# Reshaping a minibinder against acyl-CoA thioesterase

The surface that this minibinder covered on its target, an acyl-CoA thioesterase from Cellvibrionaceae, consisted mainly of two loops and a neighbouring strand. All structures and outcomes below reflect a model's view of the interface, and none was measured in a laboratory.

Target sequence: MLQPVAGQKIISETRMQIPFFDVDSLNIVWHGNYCKYFEVARCELLDKIGYDYTTMRDTGFAFPIVEMKIKYILPLRFQQNVLVRVELLEWEHRLKCDYKILDAETLAVHTTATSIQAAVALGDQHLQLVCPSVFTDKVAQYQMKLAEGALQ

Starting binder: GLAEVMRVPQQVIALTVSTLDDIVELKDRQYRLALAEEAIAEGDEAARAEAASLRGQIAALQPVVDRKKREHERLNNFHKRLREEWEAANQ

In silico complex, binder last:
């Protein structure tokens, strides 16, 4: 199946508070720290799916990021509480995620982003044009659980 | 936690990204064509123009994808051989 038809989004939200060490002298997050927030949220989603980075390595693959686009709409500030929302958009040929960073209290959108990761077979370091079946099977199983209403 | 694979040449990465973009677009066009064909079969005459446009887009994109897949395979294999030769010489 190329794409999900209609159904539940594969999505997760992670609550974070912006730490002291991430901000500059104006108490605004330095742009180089944003990928950490996306990584934490993405790791939580992949853990729910059952295909975290330990599982990737153990099954013989790595998923390096090959593209990242970030739009900085509003600054993030020291001690700001945020929701980092990640949605898995594609998984058959590449791992594509969409992100939003929202103020946790107002839900104002501060940041949007998109990441693309390609699978690499660790044994021969070949970049793949198809994601490993071990990954796509985990996504399909997770979709079935969402359809059954068992987990969110 | 997210250590990236460091020894993949940029040329291979760039071709992989470009090829994946086209593969995904081709698959999307094929899926939309299948939907349009179903709509035509159900009597939706407006879907005929969409189907014709999709067929043209697929016909244009398919050879690009096929060529990129061949080049992608060639580059992966070339760099695998170079890496294996280096490793054998430095064992």

The binder's first helix lay across target V66, H93, R94, L127 and L129, while its second followed the target loop from D124 to L129. Each round made substitutions in the best binder so far, called the parent sequence, and was judged against it.

## Round 1: A34E + N76Q

The predicted verdict on A34E + N76Q was an improved binder. Position 34 made no lasting target contact with either residue. On the second helix, Q76 kept asparagine's hydrogen bond to the target's L127 backbone and its packing against H126, lost a hydrogen bond to H126, and added packing against L127. Glutamine's extra reach may have helped, although it was not tested alone. Both substitutions entered the parent sequence.

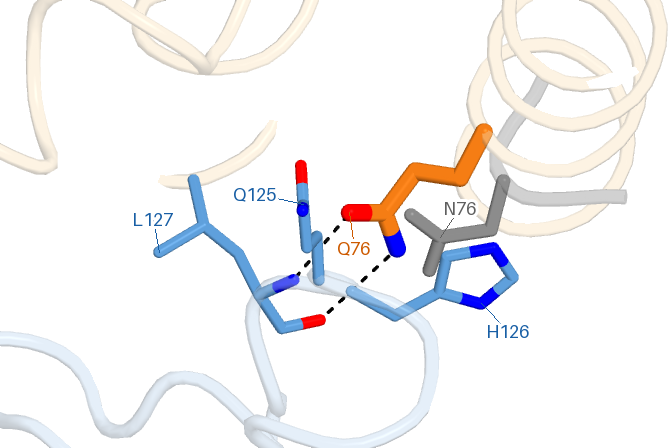
N76Q beside target Q125, H126 and L127, with the old side chain gray, the new one orange and target residues blue. Dashes in these pictures mark polar contacts in a single prediction; the text follows the consensus of the predictions, so the two can differ.

## Round 2: L2K + V24T + K69Y + K80R

Consider L2K + V24T + K69Y + K80R, which worsened predicted binding. The binder's K2 lost leucine's contact with target I65, and R80 left target D124, only grazing H126. T24 gained a hydrogen bond to target R94 but lost target L2, while Y69 settled against target L129. The lost packing may have outweighed these gains, and the parent sequence stayed.

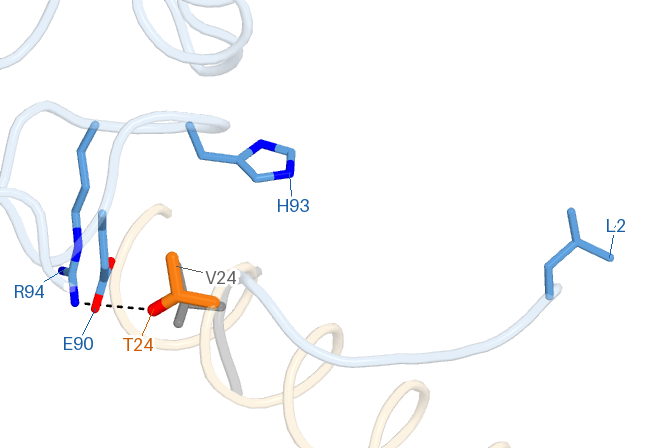
V24T with target L2, E90, H93 and R94.

## Round 3: I13F + L20F + D21M + I23L

With I13F + L20F + D21M + I23L, predicted binding went down sharply. In the parent sequence, these first-helix positions packed against target V66, H93, R94 and L129, and D21 formed a salt bridge with R94. The variant could not be placed reliably, so its contacts were unknown. Methionine cannot form that bridge, and the phenylalanines may have crowded the interface. The set was discarded.

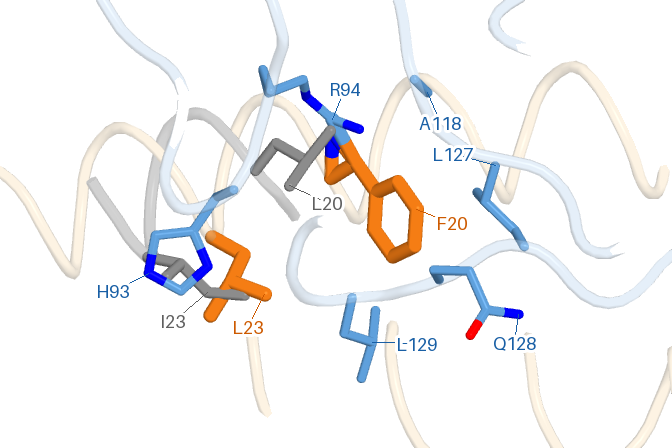
L20F and I23L near target H93, R94 and L127 to L129.

## Round 4: T16W + Y31W

Introducing T16W + Y31W lowered the predicted affinity. On the first helix, T16 had touched only target L127, whereas W16 also reached V66, R94, I116 and A118 and hydrogen-bonded to the Q128 backbone. W31 packed against target Q3, where tyrosine had merely brushed M1 and V5. Binder V17 lost target V66, and binder V24 lost target L2. The contacts did not clearly explain the decline, and neither substitution was kept.

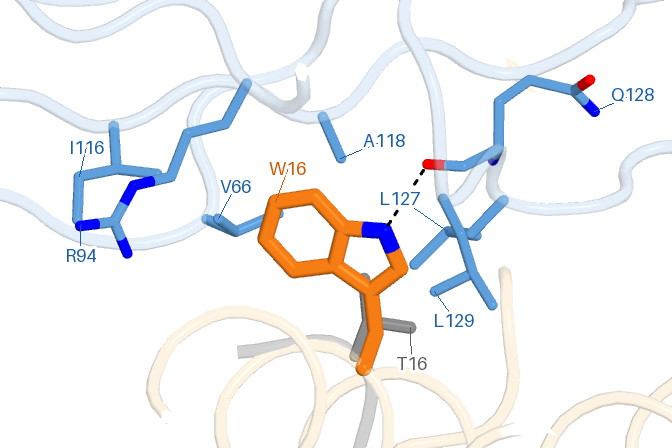
T16W among target V66, R94, I116, A118, L127 and Q128.

## Round 5: L2M + V5L + K80L + R83K

With L2M + V5L + K80L + R83K in place, the modelled binder engaged the target about as well as the parent sequence, which was retained. L5 touched target P64 as valine had. M2 lost target I65, L80 only skimmed target D124 and H126, and K83 gave up arginine's hydrogen bond to the D124 backbone. These outlying contacts appeared dispensable, though new packing between binder I13 and target L127 may have compensated.

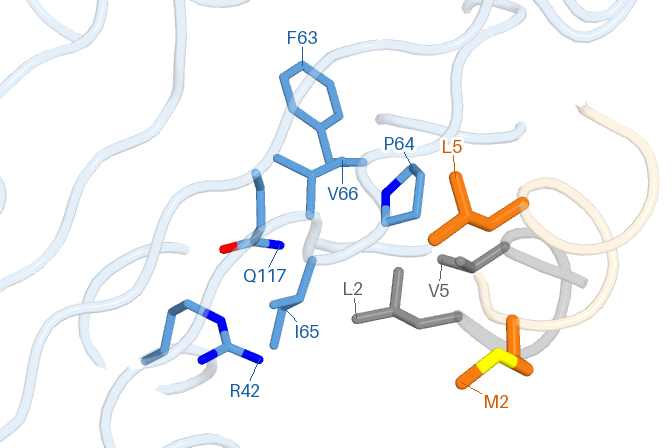
V5L and L2M near target P64, I65 and V66.

## Round 6: T16L + K80H

For T16L + K80H, the computed verdict was a severely impaired binder. L16 reached only target L127, as threonine had, and H80 loosened the contact with target D124. Binder V5, V8 and I13 lost their packing against target P64, L127 and V66, respectively. This suggested that the binder's N-terminal region had shifted, though either substitution could have been responsible. Both were dropped.

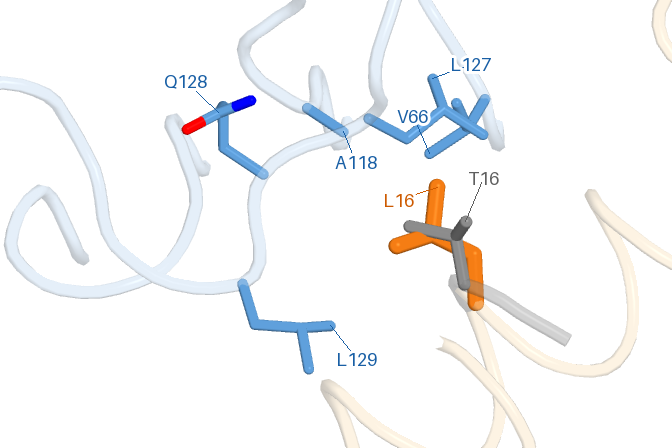
T16L near target V66, A118 and L127.

## Round 7: V8L + L20Y + K27R + K69F

Consider next V8L + L20Y + K27R + K69F, which weakened predicted binding. Y20 kept leucine's contacts and extended to target I116, A118 and the Q128 backbone. R27 exchanged packing against target L2 for a hydrogen bond to H93, F69 lay on target L129 and V130, and L8 stayed on target L127. Binder T16 lost L127, however, so the added bulk may have displaced existing packing. The parent sequence stood.

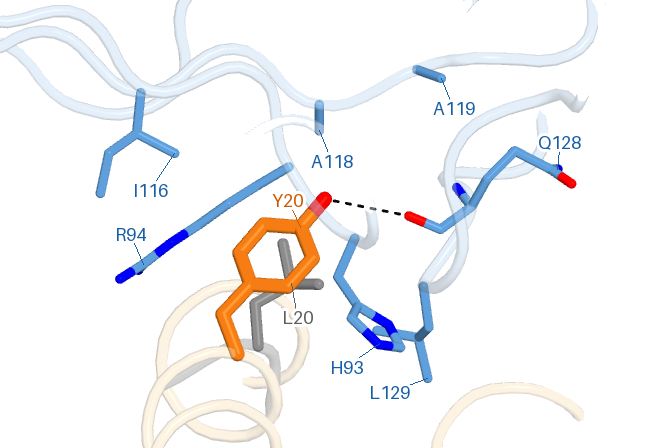
L20Y with target H93, R94, I116, A118, Q128 and L129.

## Round 8: R7T + K69E

Under R7T + K69E, predicted binding stayed put. In the binder's N-terminal loop, T7 hydrogen-bonded to target Q125, against which arginine had packed. Position 69 barely reached target L129 with either charge, which probably explained why the reversal was tolerated. Neither was carried forward.

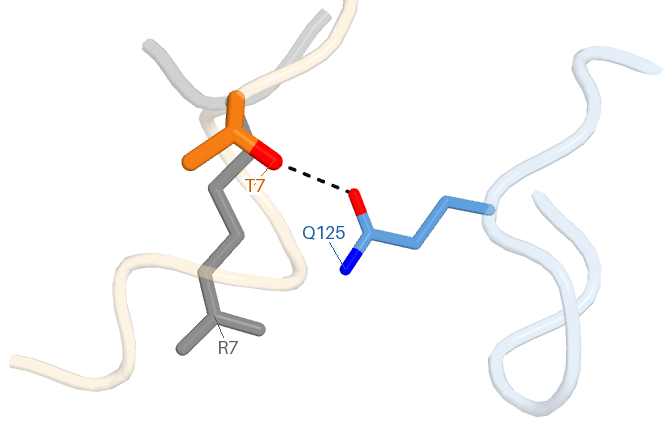
R7T beside target Q125.

## Round 9: L20Y + K27R

Introducing just L20Y + K27R reduced the expected affinity. Y20 again reached target I116 and A118, and hydrogen-bonded to the H93 and Q128 backbones. R27 formed a salt bridge with target E92, but binder I23 lost target L129 and binder V24 lost target L2. This pair from round 7 was thus unfavorable by itself, perhaps because the ring disturbed neighbouring packing. It was set aside.

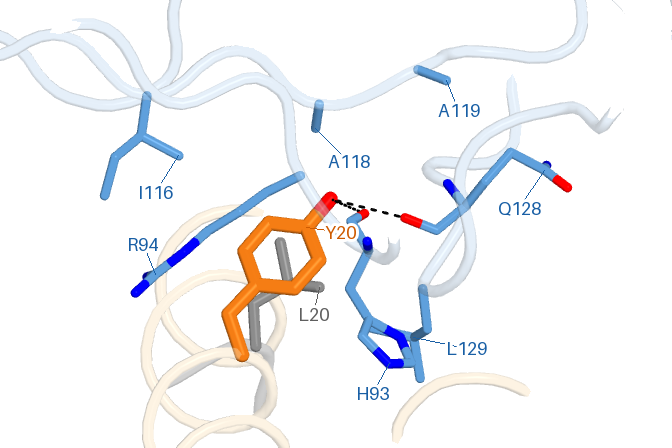
L20Y among target H93, R94, I116, A118, Q128 and L129.

## Round 10: A49E + K80Q

Carrying A49E + K80Q, the binder was predicted to engage the target about as well as the parent sequence. Position 49 remained clear of the interface. Q80, on the second helix, traded lysine's packing against target D124 for a hydrogen bond to H126, apparently an even exchange. The parent sequence was unchanged.

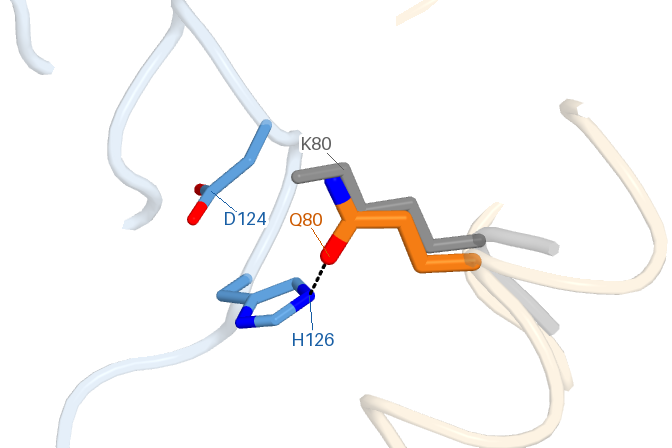
K80Q with target D124 and H126.

## Round 11: R7H + L20S + I23N + Q76V

The modelled verdict on R7H + L20S + I23N + Q76V was a greatly impaired binder, and no trustworthy pose emerged. Small polar residues replaced the binder's L20 and I23, which had covered target H93 and L129. Valine also lacks the amide with which Q76 had bonded to the target's L127 backbone, and R7 had rested on target Q125. Losing both nonpolar packing and that bond was a plausible cause. All were rejected.

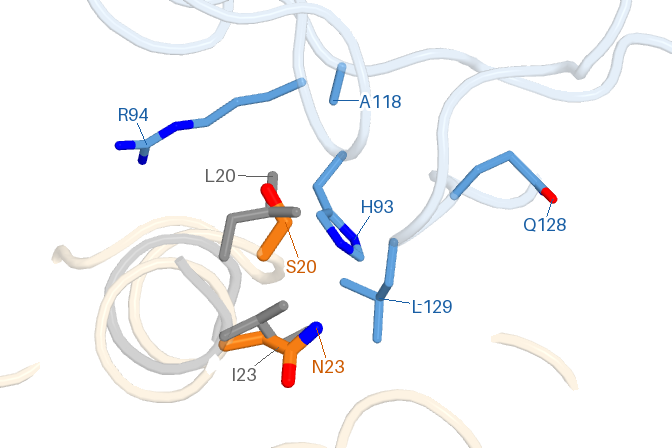
L20S and I23N, laid onto the parent sequence's pose, near target H93, R94 and L129.

## Round 12: R7Q + D21N + K27M + H72F

Take R7Q + D21N + K27M + H72F, which made predicted binding much worse. N21 offered target R94 only a neutral hydrogen bond in place of the salt bridge, and Q7 hardly reached target Q125. M27 moved from target L2 to H93, and F72 added target L127 to histidine's contact with L129. As in round 3, the lost charge at position 21 was a reasonable but unproven suspect. Nothing was kept.

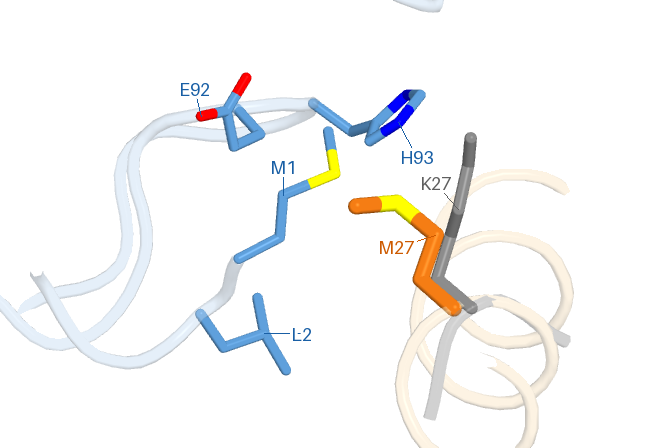
K27M near target M1, L2, E92 and H93.

## Round 13: V5I + D28Q

After V5I + D28Q, predicted binding held about level. I5 preserved valine's contact with target P64. Q28 lost aspartate's hydrogen bond to the target's M1 backbone, suggesting that this bond to a chain end contributed little. The parent sequence remained.

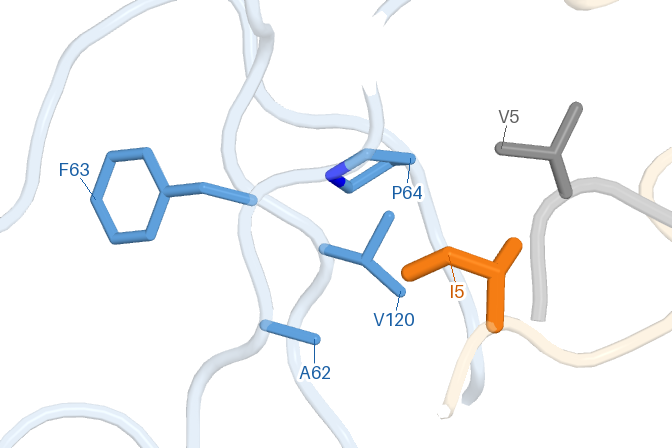
V5I near target F63, P64 and V120, with the old binder laid onto the new pose.

## Round 14: T16W + L20V + K27E + K80Q

Introducing T16W + L20V + K27E + K80Q raised the predicted affinity. W16 spread from target L127 onto R94, I116 and A118 and hydrogen-bonded to the Q128 backbone. V20 kept target H93 and R94 but released L129. E27 left target L2 to pack against and hydrogen-bond with H93, and Q80 left target D124 to do the same with H126.

T16W had been part of a weaker design in round 4, so its context seemed to matter. The smaller V20, one helical turn away, may have made room for the indole ring, although the gain could not be assigned to any single change. All four joined the parent sequence.

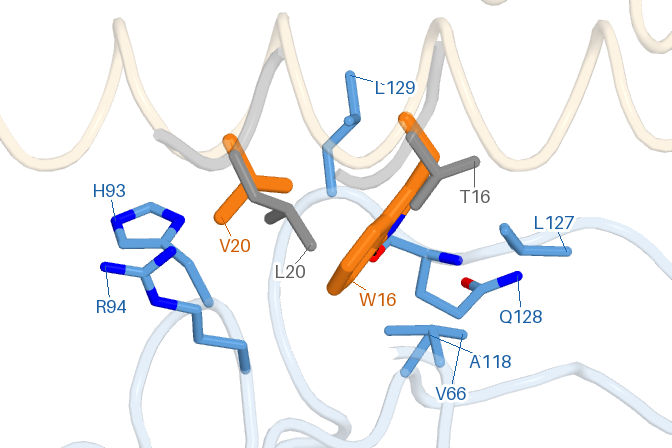
T16W and L20V with target H93, R94, A118 and L127 to L129.

## Round 15: L2T + V20I + V24I + D28F

With L2T + V20I + V24I + D28F in place, modelled engagement roughly matched that of the new parent sequence. I20 regained target L129, and I24 added target R94 to its contact with H93. Positions 2 and 28 had little or no target contact before or after. Slightly larger branched side chains seemed to be tolerated without benefit, and the set was not adopted.

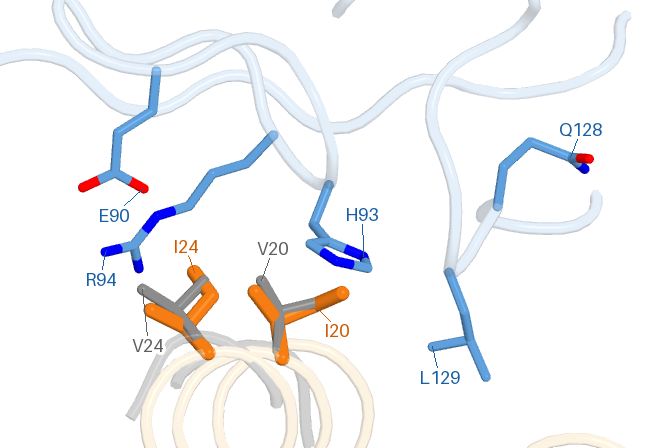
V20I and V24I near target H93, R94 and L129.

## What this target wants from a binder

The best design came from round 14 and carried T16W + L20V + K27E + A34E + N76Q + K80Q. Its interface was modelled with confidence, and its predicted binding was far better than that of the starting binder.

Final binder: GLAEVMRVPQQVIALWVSTVDDIVELEDRQYRLELAEEAIAEGDEAARAEAASLRGQIAALQPVVDRKKREHERLQNFHQRLREEWEAANQ

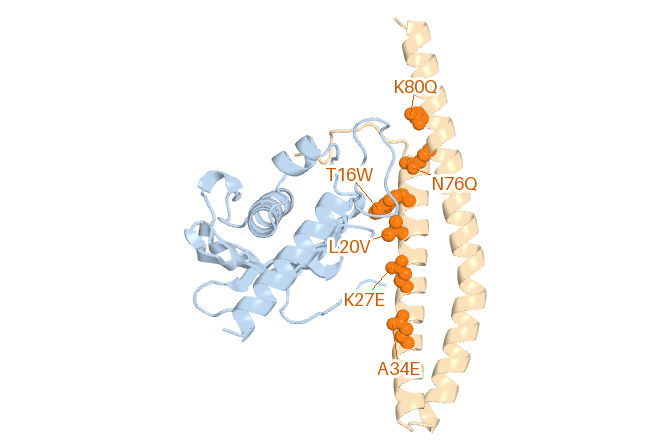
The whole final complex, with the target pale blue, the binder pale orange and the side chains that differ from the start as orange spheres.

On the binder's first helix, the predictions favored tryptophan at 16, reaching target R94, I116, A118 and L127, when accompanied by a compact valine or isoleucine at 20. They also favored keeping I23 against target H93 and L129 and D21 paired with target R94, with glutamate at 27 bonding to H93.

On the second helix, the preferred design used glutamine at 76 to hydrogen-bond to the target's L127 backbone and glutamine at 80 to meet H126, with H72 resting on L127 and L129. Peripheral binder positions such as 5, 28 and 49 appeared permissive.

The predictions argued against aromatic or small polar residues at 20, removing the charge at 21, and replacing I23 or Q76. Because every substitution was tested alongside others, these preferences remain inferences. Extra contacts alone were a poor guide, and large side chains seemed useful only where their neighbours could accommodate them.